# An antibody Fv against a bacterial DUF2171 protein

This site posed a problem of mixed chemistry. Acidic and basic side chains lay among histidines and small hydrophobic patches, spread over helices, strands and loops, so a binder had to bury surface while accommodating charges of both signs. The target was a bacterial DUF2171 domain-containing protein, possibly just one domain of it.

Target sequence: MPDTSQIKEHMDVISSDKKTVGKVDHLEGADKIKLTKQSSPDGDHHHFIPVAWIDHVDQHVHLTKSGADITAHWEHEGRK

Starting Fv: VH: QVQLQQSGAELVKPGASVKLSCKASGYTFTRLNMNWVRQRPEQGLEWIGWINPYSGLTQYNEKFKGKATLTTDTSSSTAYMQLSRLTSEDSAVYFCARTGSLGELDYWGQGTLVTVSA VL: DIVMTQSPATLSVTPGDRVSLSCRASQSVRYDVHWYQQKSHESPRLLIKYAFFRESGIPSRFSGSGSGSDFTLSINSVEPEDVGVYYCQNYSDGRVTFGAGTKLELK

The predicted pose of the binder on its target:
Amino acid sequence: MPDTSQIKEHMDVISSDKKTVGKVDHLEGADKIKLTKQSSPDGDHHHFIPVAWIDHVDQHVHLTKSGADITAHWEHEGRK
Amino acid sequence: QVQLQQSGAELVKPGASVKLSCKASGYTFTRLNMNWVRQRPEQGLEWIGWINPYSGLTQYNEKFKGKATLTTDTSSSTAYMQLSRLTSEDSAVYFCARTGSLGELDYWGQGTLVTVSA
Amino acid sequence: DIVMTQSPATLSVTPGDRVSLSCRASQSVRYDVHWYQQKSHESPRLLIKYAFFRESGIPSRFSGSGSGSDFTLSINSVEPEDVGVYYCQNYSDGRVTFGAGTKLELK
């Protein structure tokens, strides 16, 4: 599993088909990346992707899933 | 406690439609996809499809396109599956199951038996 | 589409046996394999997620291993209550695929 210690706020998150999915807001617990609100379709909610989907980290966070799979499966921040 | 409570058994005639329900509790319903899985007598598990209750997006196993229609009602935290044009081949137990963060099906309903009989 | 092939179809065991159940993917799925137990007249129960993470409440005699295309569920000392059918599952490209199952039964 890739080392998440290199993941920083505002890094781009890139799908396996090279689409920008969003930007990192922060790591949520040990197992999820919380994306910024602007990364969501409505611009007003956070989404989460599992750390397990990380392929590698360089200047960006690269995922093993396509952009379509990510947006179809990603966890939505529930309304309070 | 996460729970998925499914509707009761159905006895229906060939050619009819049935709408099965799966009521979720113990988590925020819109956060995770809901799957439907078929198990015919003494057979394995067949994935039917999933629905994203937040967006309404669906994905179906090609085998079930035209047979199954997935919907949700977020105000009641309930997922539905309508099965149409039923035949004896559709007699089975149908499960709902929640997708966890890694693609696993972490919680399952108790199953709904559908019997298609002339 | 990914095909998940489980073997053997049936495994007859004596309590105390160490057993291994095989699941092979038709192409590499990295670690995206999950394992379920289904006892007679019950819903499936998640045992192992992402190849090797044991779900909360699952006895430590269950373990998972493998990567890429070859995966194994191991039971290091079978107990009578482990009788049932075991399924592997993959989630790729928005699709869920199950193996055909391995039936574990007592001799």
């Amino acid at each position: 599993m890739p080392d998440t210690s290199q993941i920083k706020e505002h890094m781009d998150v890139i799908s396996s088909d090279k689409k920008t999915v969003g930007k990192v807001d922060h790591l949520e617990g040990a197992d999820k990346i919380k994306l910024t609100k602007q990364s969501s379709p409505d611009g007003d909610h956070h989404h989460f992707i599992p750390v397990a989907w990380i392929d590698h980290v360089d200047q960006h966070v690269h995922l093993t899933k396509s952009g379509a799979d990510i947006t179809a499966h990603w966890e939505h921040e529930g309304r309070k | 406690q996460v729970q998925l409570q499914q509707s009761g058994a159905e006895l229906v005639k060939p050619g009819a439609s049935v709408k099965l329900s799966c009521k979720a509790s113990g988590y925020t319903f819109t956060r995770l996809n809901m799957n439907w899985v078929r198990q015919r007598p003494e057979q394995g598990l067949e994935w039917i499809g999933w629905i994203n209750p937040y967006s309404g997006l669906t994905q179906y196993n090609e085998k079930f396109k035209g047979k199954a229609t997935l919907t949700t009602d977020t105000s009641s935290s309930t997922a539905y599956m309508q099965l149409s044009r039923l035949t004896s081949e559709d007699s089975a137990v149908y499960f709902c199951a929640r997708t966890g963060s890694l693609g696993e099906l972490d919680y399952w309903g108790q199953g709904t038996l559908v019997t298609v009989s002339a | 589409d990914i095909v998940m092939t489980q073997s053997p179809a049936t495994l007859s065991v004596t309590p105390g046996d160490r057993v291994s159940l095989s699941c092979r993917a038709s192409q590499s799925v990295r670690y995206d394999v999950h394992w379920y137990q289904q006892k007679s007249h019950e819903s499936p129960r998640l045992l192992i997620k992402y190849a090797f993470f044991r779900e909360s409440g699952i006895p430590s005699r269950f373990s998972g291993s493998g990567s890429g295309s070859d995966f194994t569920l191991s039971i290091n000392s079978v107990e009578p209550e482990d009788v049932g059918v075991y399924y592997c599952q993959n989630y790729s490209d928005g699709r869920v695929t199950f193996g055909a199952g391995t039936k574990l039964e007592l001799k």

All structures and binding changes here were computed, and none was confirmed by measurement. Numbering runs sequentially along each chain. Binder residues are marked heavy or light, and unmarked residues belong to the target. The starting Fv could not be placed reliably on the target, and each variant was built on the running best and compared with it.

## CDR-L3 and the heavy-chain loops facing the target's tail

The first variant carried light G94K, in CDR-L3, and was predicted to bind more tightly than the start. A defined complex emerged, with the lysine lying against helical A68 and A72 and its backbone hydrogen bonding to D69. Its long aliphatic stem probably covered the small alanines as glycine could not. This became the running best.

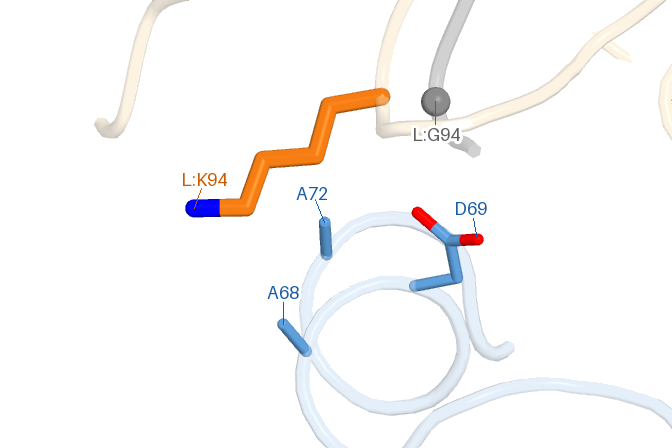
Light G94K is shown with target A68, D69 and A72, with the old side chain gray, the new one orange and target residues blue, as in all close-ups. Dashes in these pictures mark polar contacts in a single prediction; the discussion ignores those that don't recur across predictions.

With heavy R31L, in CDR-H1, predicted binding fell sharply. Although close to the positive K32, the arginine had lain along E75, H76 and E77 in the target's C-terminal tail, forming a salt bridge to E75 and hydrogen bonds to the backbone of H76 and E77. Leucine has no charge or side-chain donors to offer, and the complex could no longer be placed reliably. Arginine stayed.

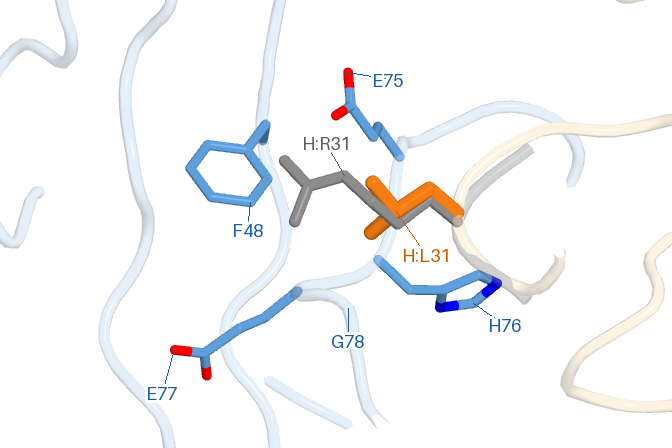
Heavy R31L is shown with target F48, E75, H76, E77 and G78.

Changing CDR-H2 by heavy Y54L impaired predicted binding. Tyrosine had hydrogen bonded to D42 and H45 while resting against H76 and R79. Leucine kept only the H76 contact, and a new backbone hydrogen bond from heavy T30 to H76 evidently did not compensate. The hydroxyl and the ring's reach both seemed useful, and tyrosine was retained.

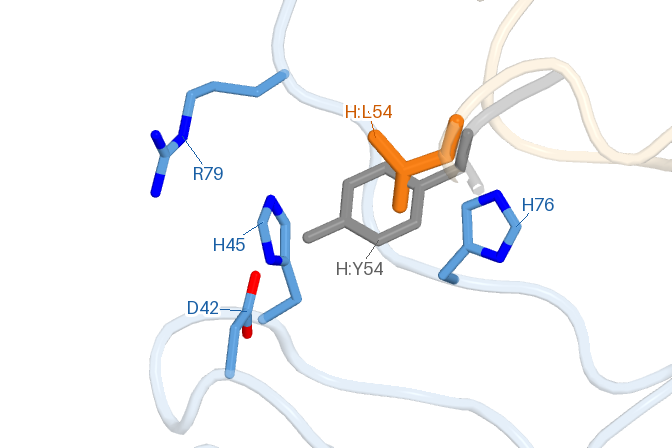
Heavy Y54L is shown with target D42, H45, H76 and R79.

## The light-chain contacts and CDR-H2

Next came light R30H, in CDR-L1, a tighter binder than the running best in the model. Histidine kept the contact with T64 but gave up arginine's salt bridge to D55, while light Y50 settled against W53. An exposed salt bridge can be worth little, and the shorter side chain may have allowed better seating nearby. The substitution was carried forward.

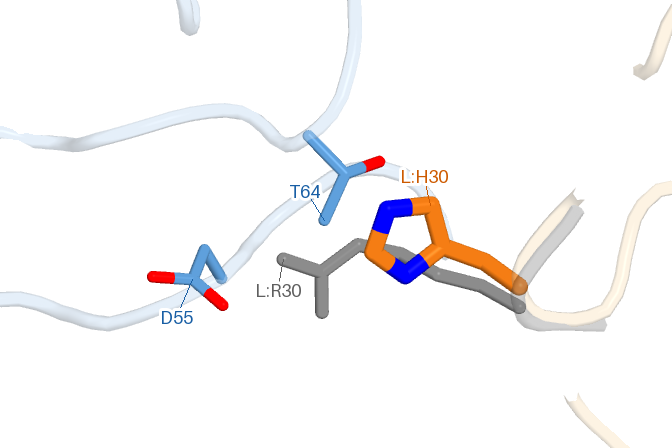
Light R30H is shown with target D55 and T64.

For light Y91F, in CDR-L3, predicted binding stayed about level. Tyrosine had contacted H73 and hydrogen bonded through its backbone to K65. Phenylalanine met H73 and H76 in a different binding orientation, so the variant apparently exchanged one arrangement for a comparable one. It was not adopted.

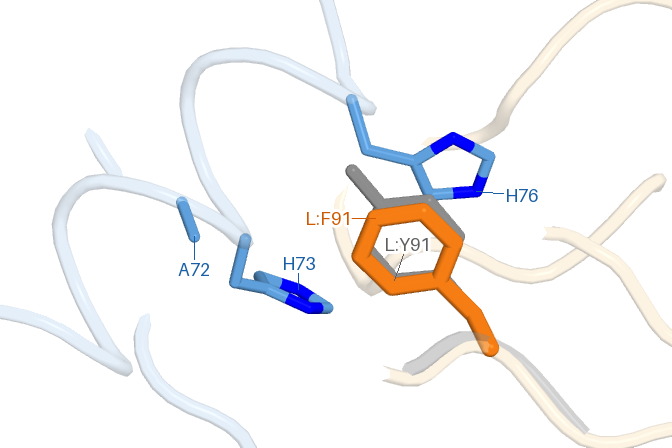
Light Y91F is shown with target A72, H73 and H76, with the old binder superimposed on the new pose.

Heavy P53T, in CDR-H2, enhanced predicted binding and joined the running best. Neither residue touched the target consistently, so the contacts did not explain the gain. Removing proline's backbone constraint may have helped the loop that presented heavy Y54.

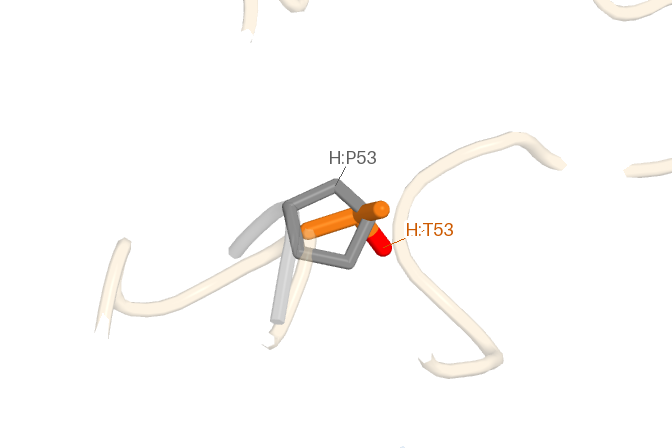
Heavy P53T is shown with no target residue close enough to draw.

## CDR-H1, CDR-H3 and light position 91

The variant combining heavy R31N with heavy S101P, in CDR-H3, was predicted to bind more loosely. Asparagine preserved the backbone pairing with H76 and bonded to the G78 backbone, but lost the E75 salt bridge. Proline, which has no backbone NH, lacked serine's backbone hydrogen bond to H73 and only grazed P50, W53 and E75. Heavy Y54 gained contacts with H45 and R79, while light Y91 lost its bond to K65. Either substitution could have been responsible, and neither was kept.

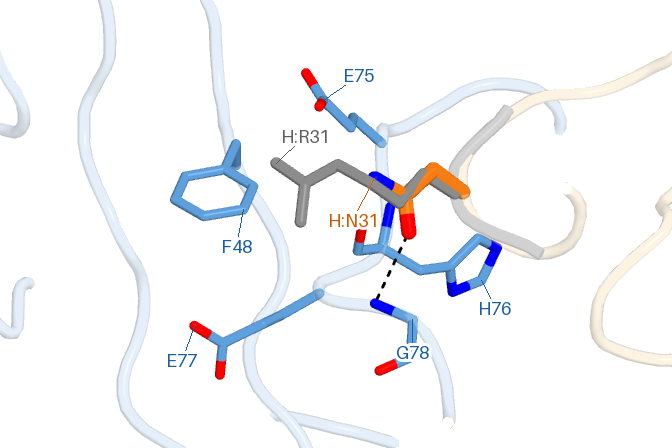
Heavy R31N is shown with target F48, E75, H76, E77 and G78.

When light Y91F was tried on the background containing heavy T53, predicted binding went down. The ring again met H73 and H76, giving up its contacts with K65 and D69, and the Fv shifted. Heavy L102 reached K32, light Y31 reached A52, and light K49 formed a salt bridge with D31. However, heavy R31 lost its packing against E75 and its bond to the E77 backbone, which may have outweighed those gains. Tyrosine stayed.

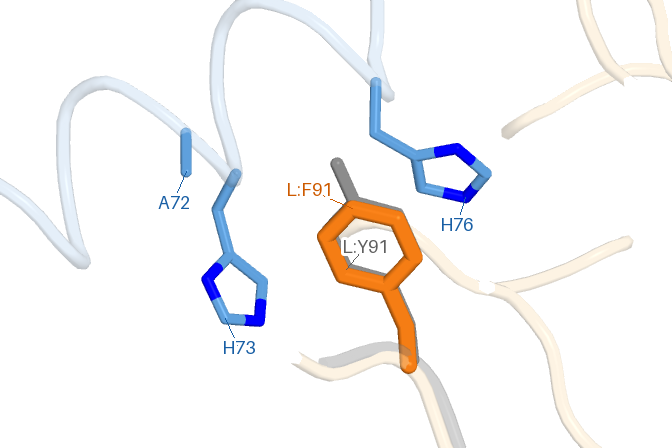
Light Y91F is shown with target A72, H73 and H76, with the old binder superimposed on the new pose.

Heavy R31Y brought a severe predicted impairment, leaving no dependable model of the complex, and was dropped. Tyrosine is large and can hydrogen bond, but cannot replace a salt bridge to E75. Together with the leucine and asparagine variants, this suggested that the acidic tail favored a long, positive side chain.

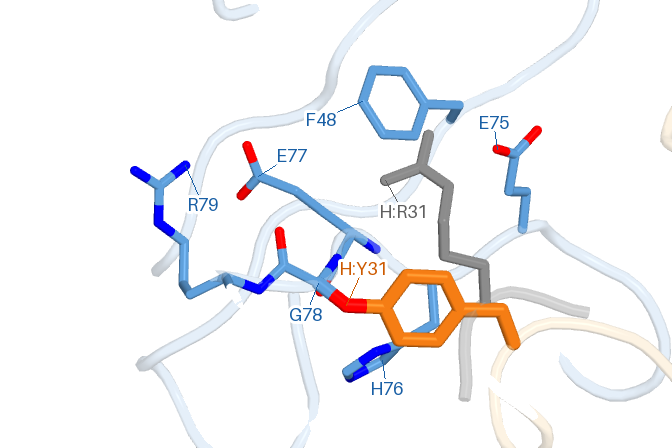
Heavy R31Y is shown with target F48, E75, H76, E77, G78 and R79.

Heavy S101G gave a far looser binder in the prediction and was also discarded. Serine's backbone hydrogen bond to H73 dwindled to a glancing contact, and the Fv shifted. Heavy N52 bonded to H76 and heavy L102 met W53 and K65, but heavy T30 lost its bond to R79 and heavy R31 its packing against E75. Glycine and proline had both lacked the H73 bond, suggesting that serine supported a suitable loop shape.

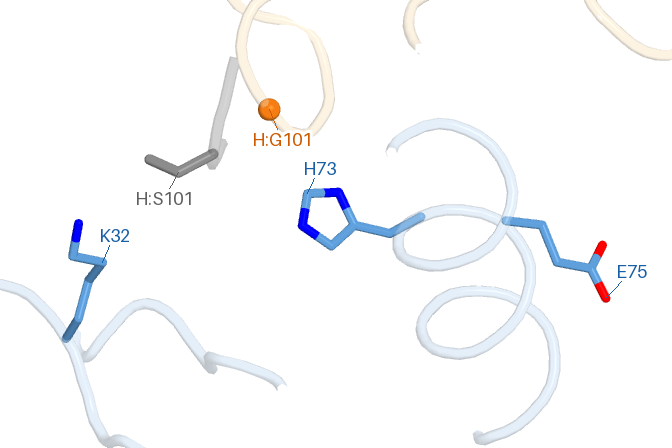
Heavy S101G is shown with target K32, H73 and E75.

With heavy G100Q, next door in CDR-H3, predicted binding dropped steeply. Glycine had also hydrogen bonded to H73 through its backbone, and with glutamine no reliable binding orientation emerged. There may have been no room for the side chain, or the turn may have needed backbone angles that favor glycine. Glycine remained.

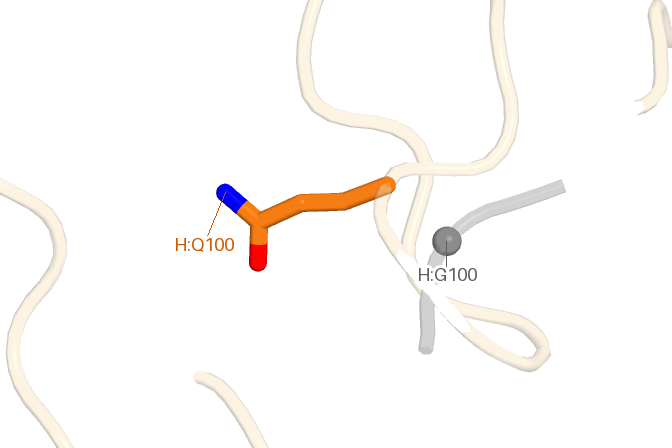
Heavy G100Q is shown with no target residue close enough to draw.

Heavy N33D, in CDR-H1, greatly impaired predicted binding and left the complex undefined. Asparagine had hydrogen bonded to the backbone of A72, probably donating to its carbonyl. Aspartate is nearly the same shape but would put a negative acceptor against that oxygen. The amide was kept.

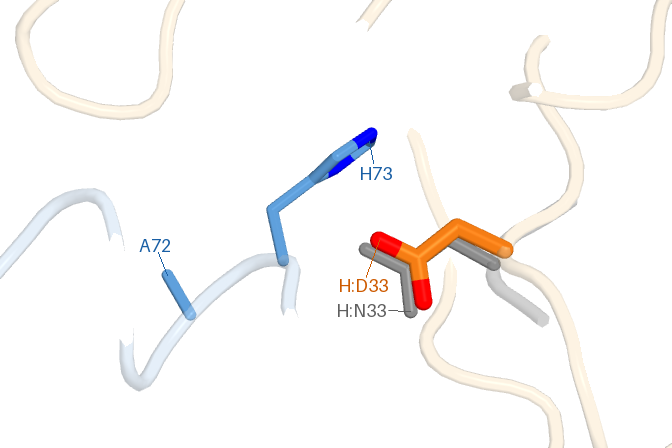
Heavy N33D is shown with target A72 and H73.

## CDR-L3 and CDR-H3 around the target's helix

Light S92R, in CDR-L3, was predicted to bind more tightly and became the running best. Both serine and arginine only brushed D69, although neighboring light Y91 now rested against K65. Extra positive charge near D69 may have helped, but no salt bridge appeared to support that explanation.

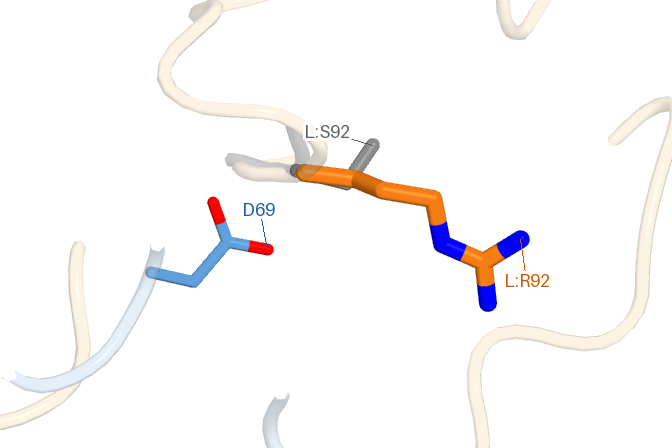
Light S92R is shown with target D69.

With light Y91F on this new background, predicted binding declined. Tyrosine had lain against K65, D69 and H73 and bonded to the D69 backbone, presumably through its hydroxyl. Phenylalanine could not make that bond and met H73 and H76 in a different orientation of the Fv. The running best was unchanged.

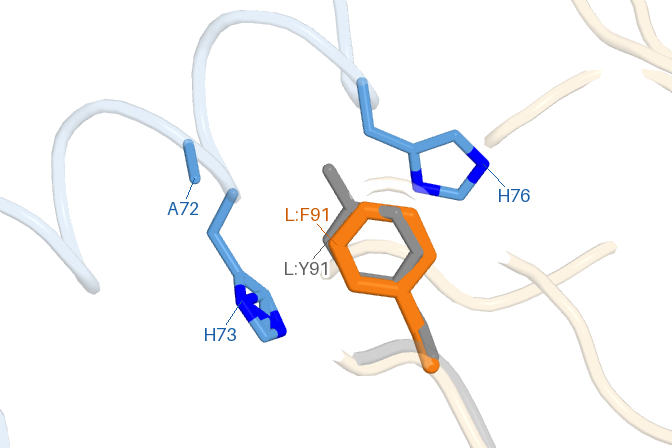
Light Y91F is shown with target A72, H73 and H76, with the old binder superimposed on the new pose.

Pairing heavy L102V, in CDR-H3, with light Y91Q caused a large predicted loss. The Fv bound differently, with valine against K32, F48 and P50 where leucine had touched only P50. Glutamine met H76 in place of tyrosine's K65, D69 and H73. Losing the ring was a plausible cause, but the two effects could not be separated, and both substitutions were dropped.

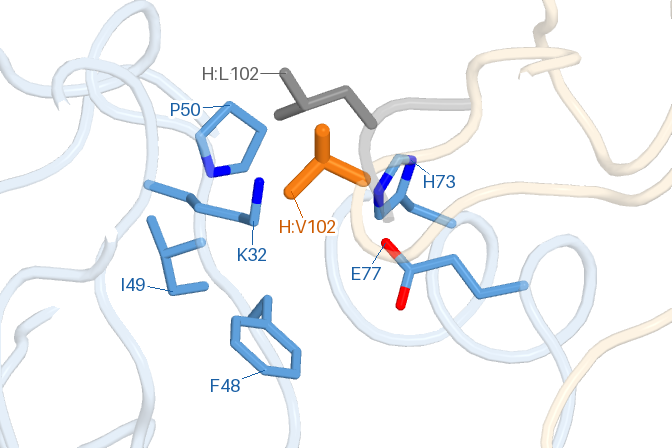
Heavy L102V is shown with target K32, F48, I49, P50, H73 and E77, with the old binder superimposed on the new pose.

The variant with heavy E104G, in CDR-H3, and light Y91F was a tighter binder than the running best by prediction, and both were adopted. Position 104 made no lasting target contact with either residue, and phenylalanine kept only H73 among tyrosine's partners. Heavy L102 moved from P50 to D31 and K32, and heavy T30 bonded to the G78 backbone. Heavy Y54 lost D42, and heavy T99 lost H73.

Since light Y91F alone had been unfavorable on this same background, heavy E104G appeared to make the difference, perhaps by relaxing the loop or removing negative charge. It was never tested alone, so whether it needed the phenylalanine remained open.

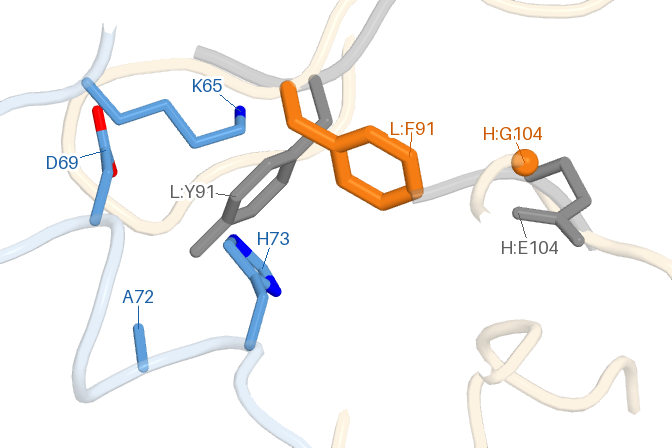
Light Y91F and heavy E104G are shown with target K65, D69, A72 and H73.

For light D93E, in CDR-L3, predicted binding hardly moved. The backbone hydrogen bond to D69 persisted, and the longer side chain no longer held its negative charge close to that residue. Heavy S101 gained bonds to K32 and E75, and light K94 touched A68, without net benefit. The useful contact probably lay in the backbone, and aspartate stayed.

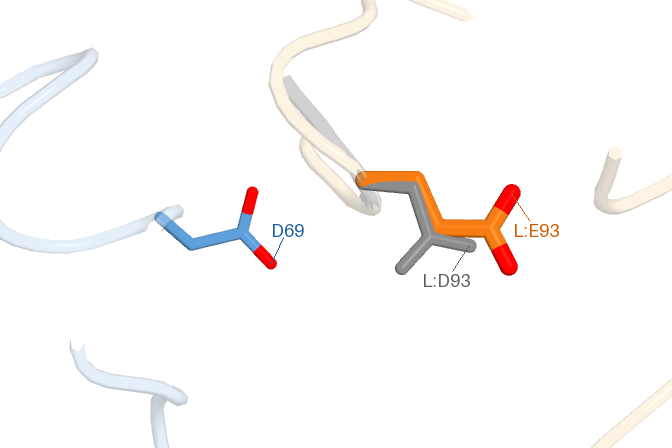
Light D93E is shown with target D69.

Light F91N impaired predicted binding and was not kept. Phenylalanine had rested against H73, whereas asparagine only skimmed D69 and H73. Light R92 bonded to the T64 backbone and light K94 touched A68, but these apparently did not replace a ring against the histidine.

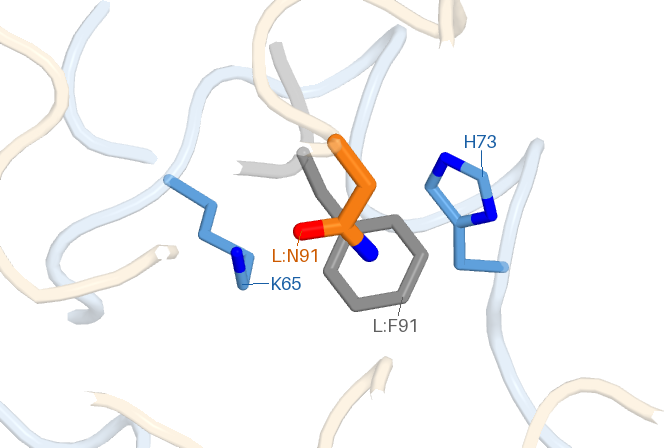
Light F91N is shown with target K65 and H73.

## The interface as a whole

The overall best carried heavy P53T and E104G with light R30H, Y91F, S92R and G94K. It was predicted to bind far better than the start, with a confidently modelled interface.

Final Fv: VH: QVQLQQSGAELVKPGASVKLSCKASGYTFTRLNMNWVRQRPEQGLEWIGWINTYSGLTQYNEKFKGKATLTTDTSSSTAYMQLSRLTSEDSAVYFCARTGSLGGLDYWGQGTLVTVSA VL: DIVMTQSPATLSVTPGDRVSLSCRASQSVHYDVHWYQQKSHESPRLLIKYAFFRESGIPSRFSGSGSGSDFTLSINSVEPEDVGVYYCQNFRDKRVTFGAGTKLELK

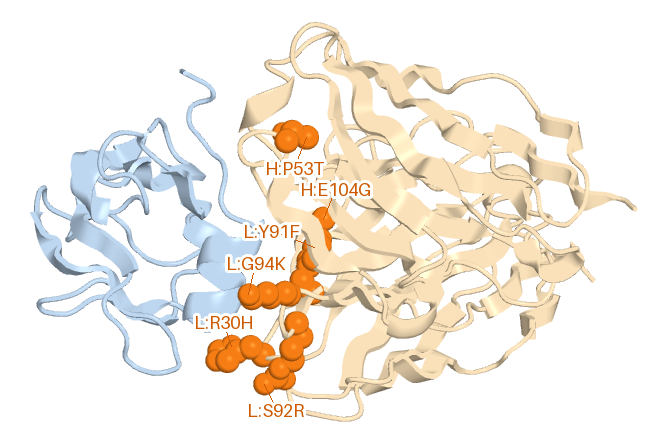
The final complex is shown with the target pale blue, the binder pale orange and side chains differing from the start as orange spheres.

At the target's tail, the predictions favored arginine at heavy 31, spanning E75 to E77, and tyrosine at heavy 54, reaching H45 and H76. Along the helix, they favored an amide at heavy 33 for the A72 backbone, lysine at light 94 over A72, and an aromatic ring at light 91 against H73. The choice between tyrosine and phenylalanine there depended on the rest of the binder. CDR-H3 fared best with glycine at heavy 100 and serine at heavy 101.

Histidine at light 30 was preferred despite the lost salt bridge, and light 93 accepted either acid. Heavy T53, light R92 and, in combination, heavy G104 were favored with little or no direct contact. The final model also placed heavy W50 against A72 and H73, light Y50 against A52 and W53, and light D32 in a salt bridge with K65, though none of these was varied.

The predictions argued against neutral replacements at heavy 31, an acid at heavy 33, leucine at heavy 54, added bulk at heavy 100, glycine at heavy 101 and polar amides in place of the ring at light 91.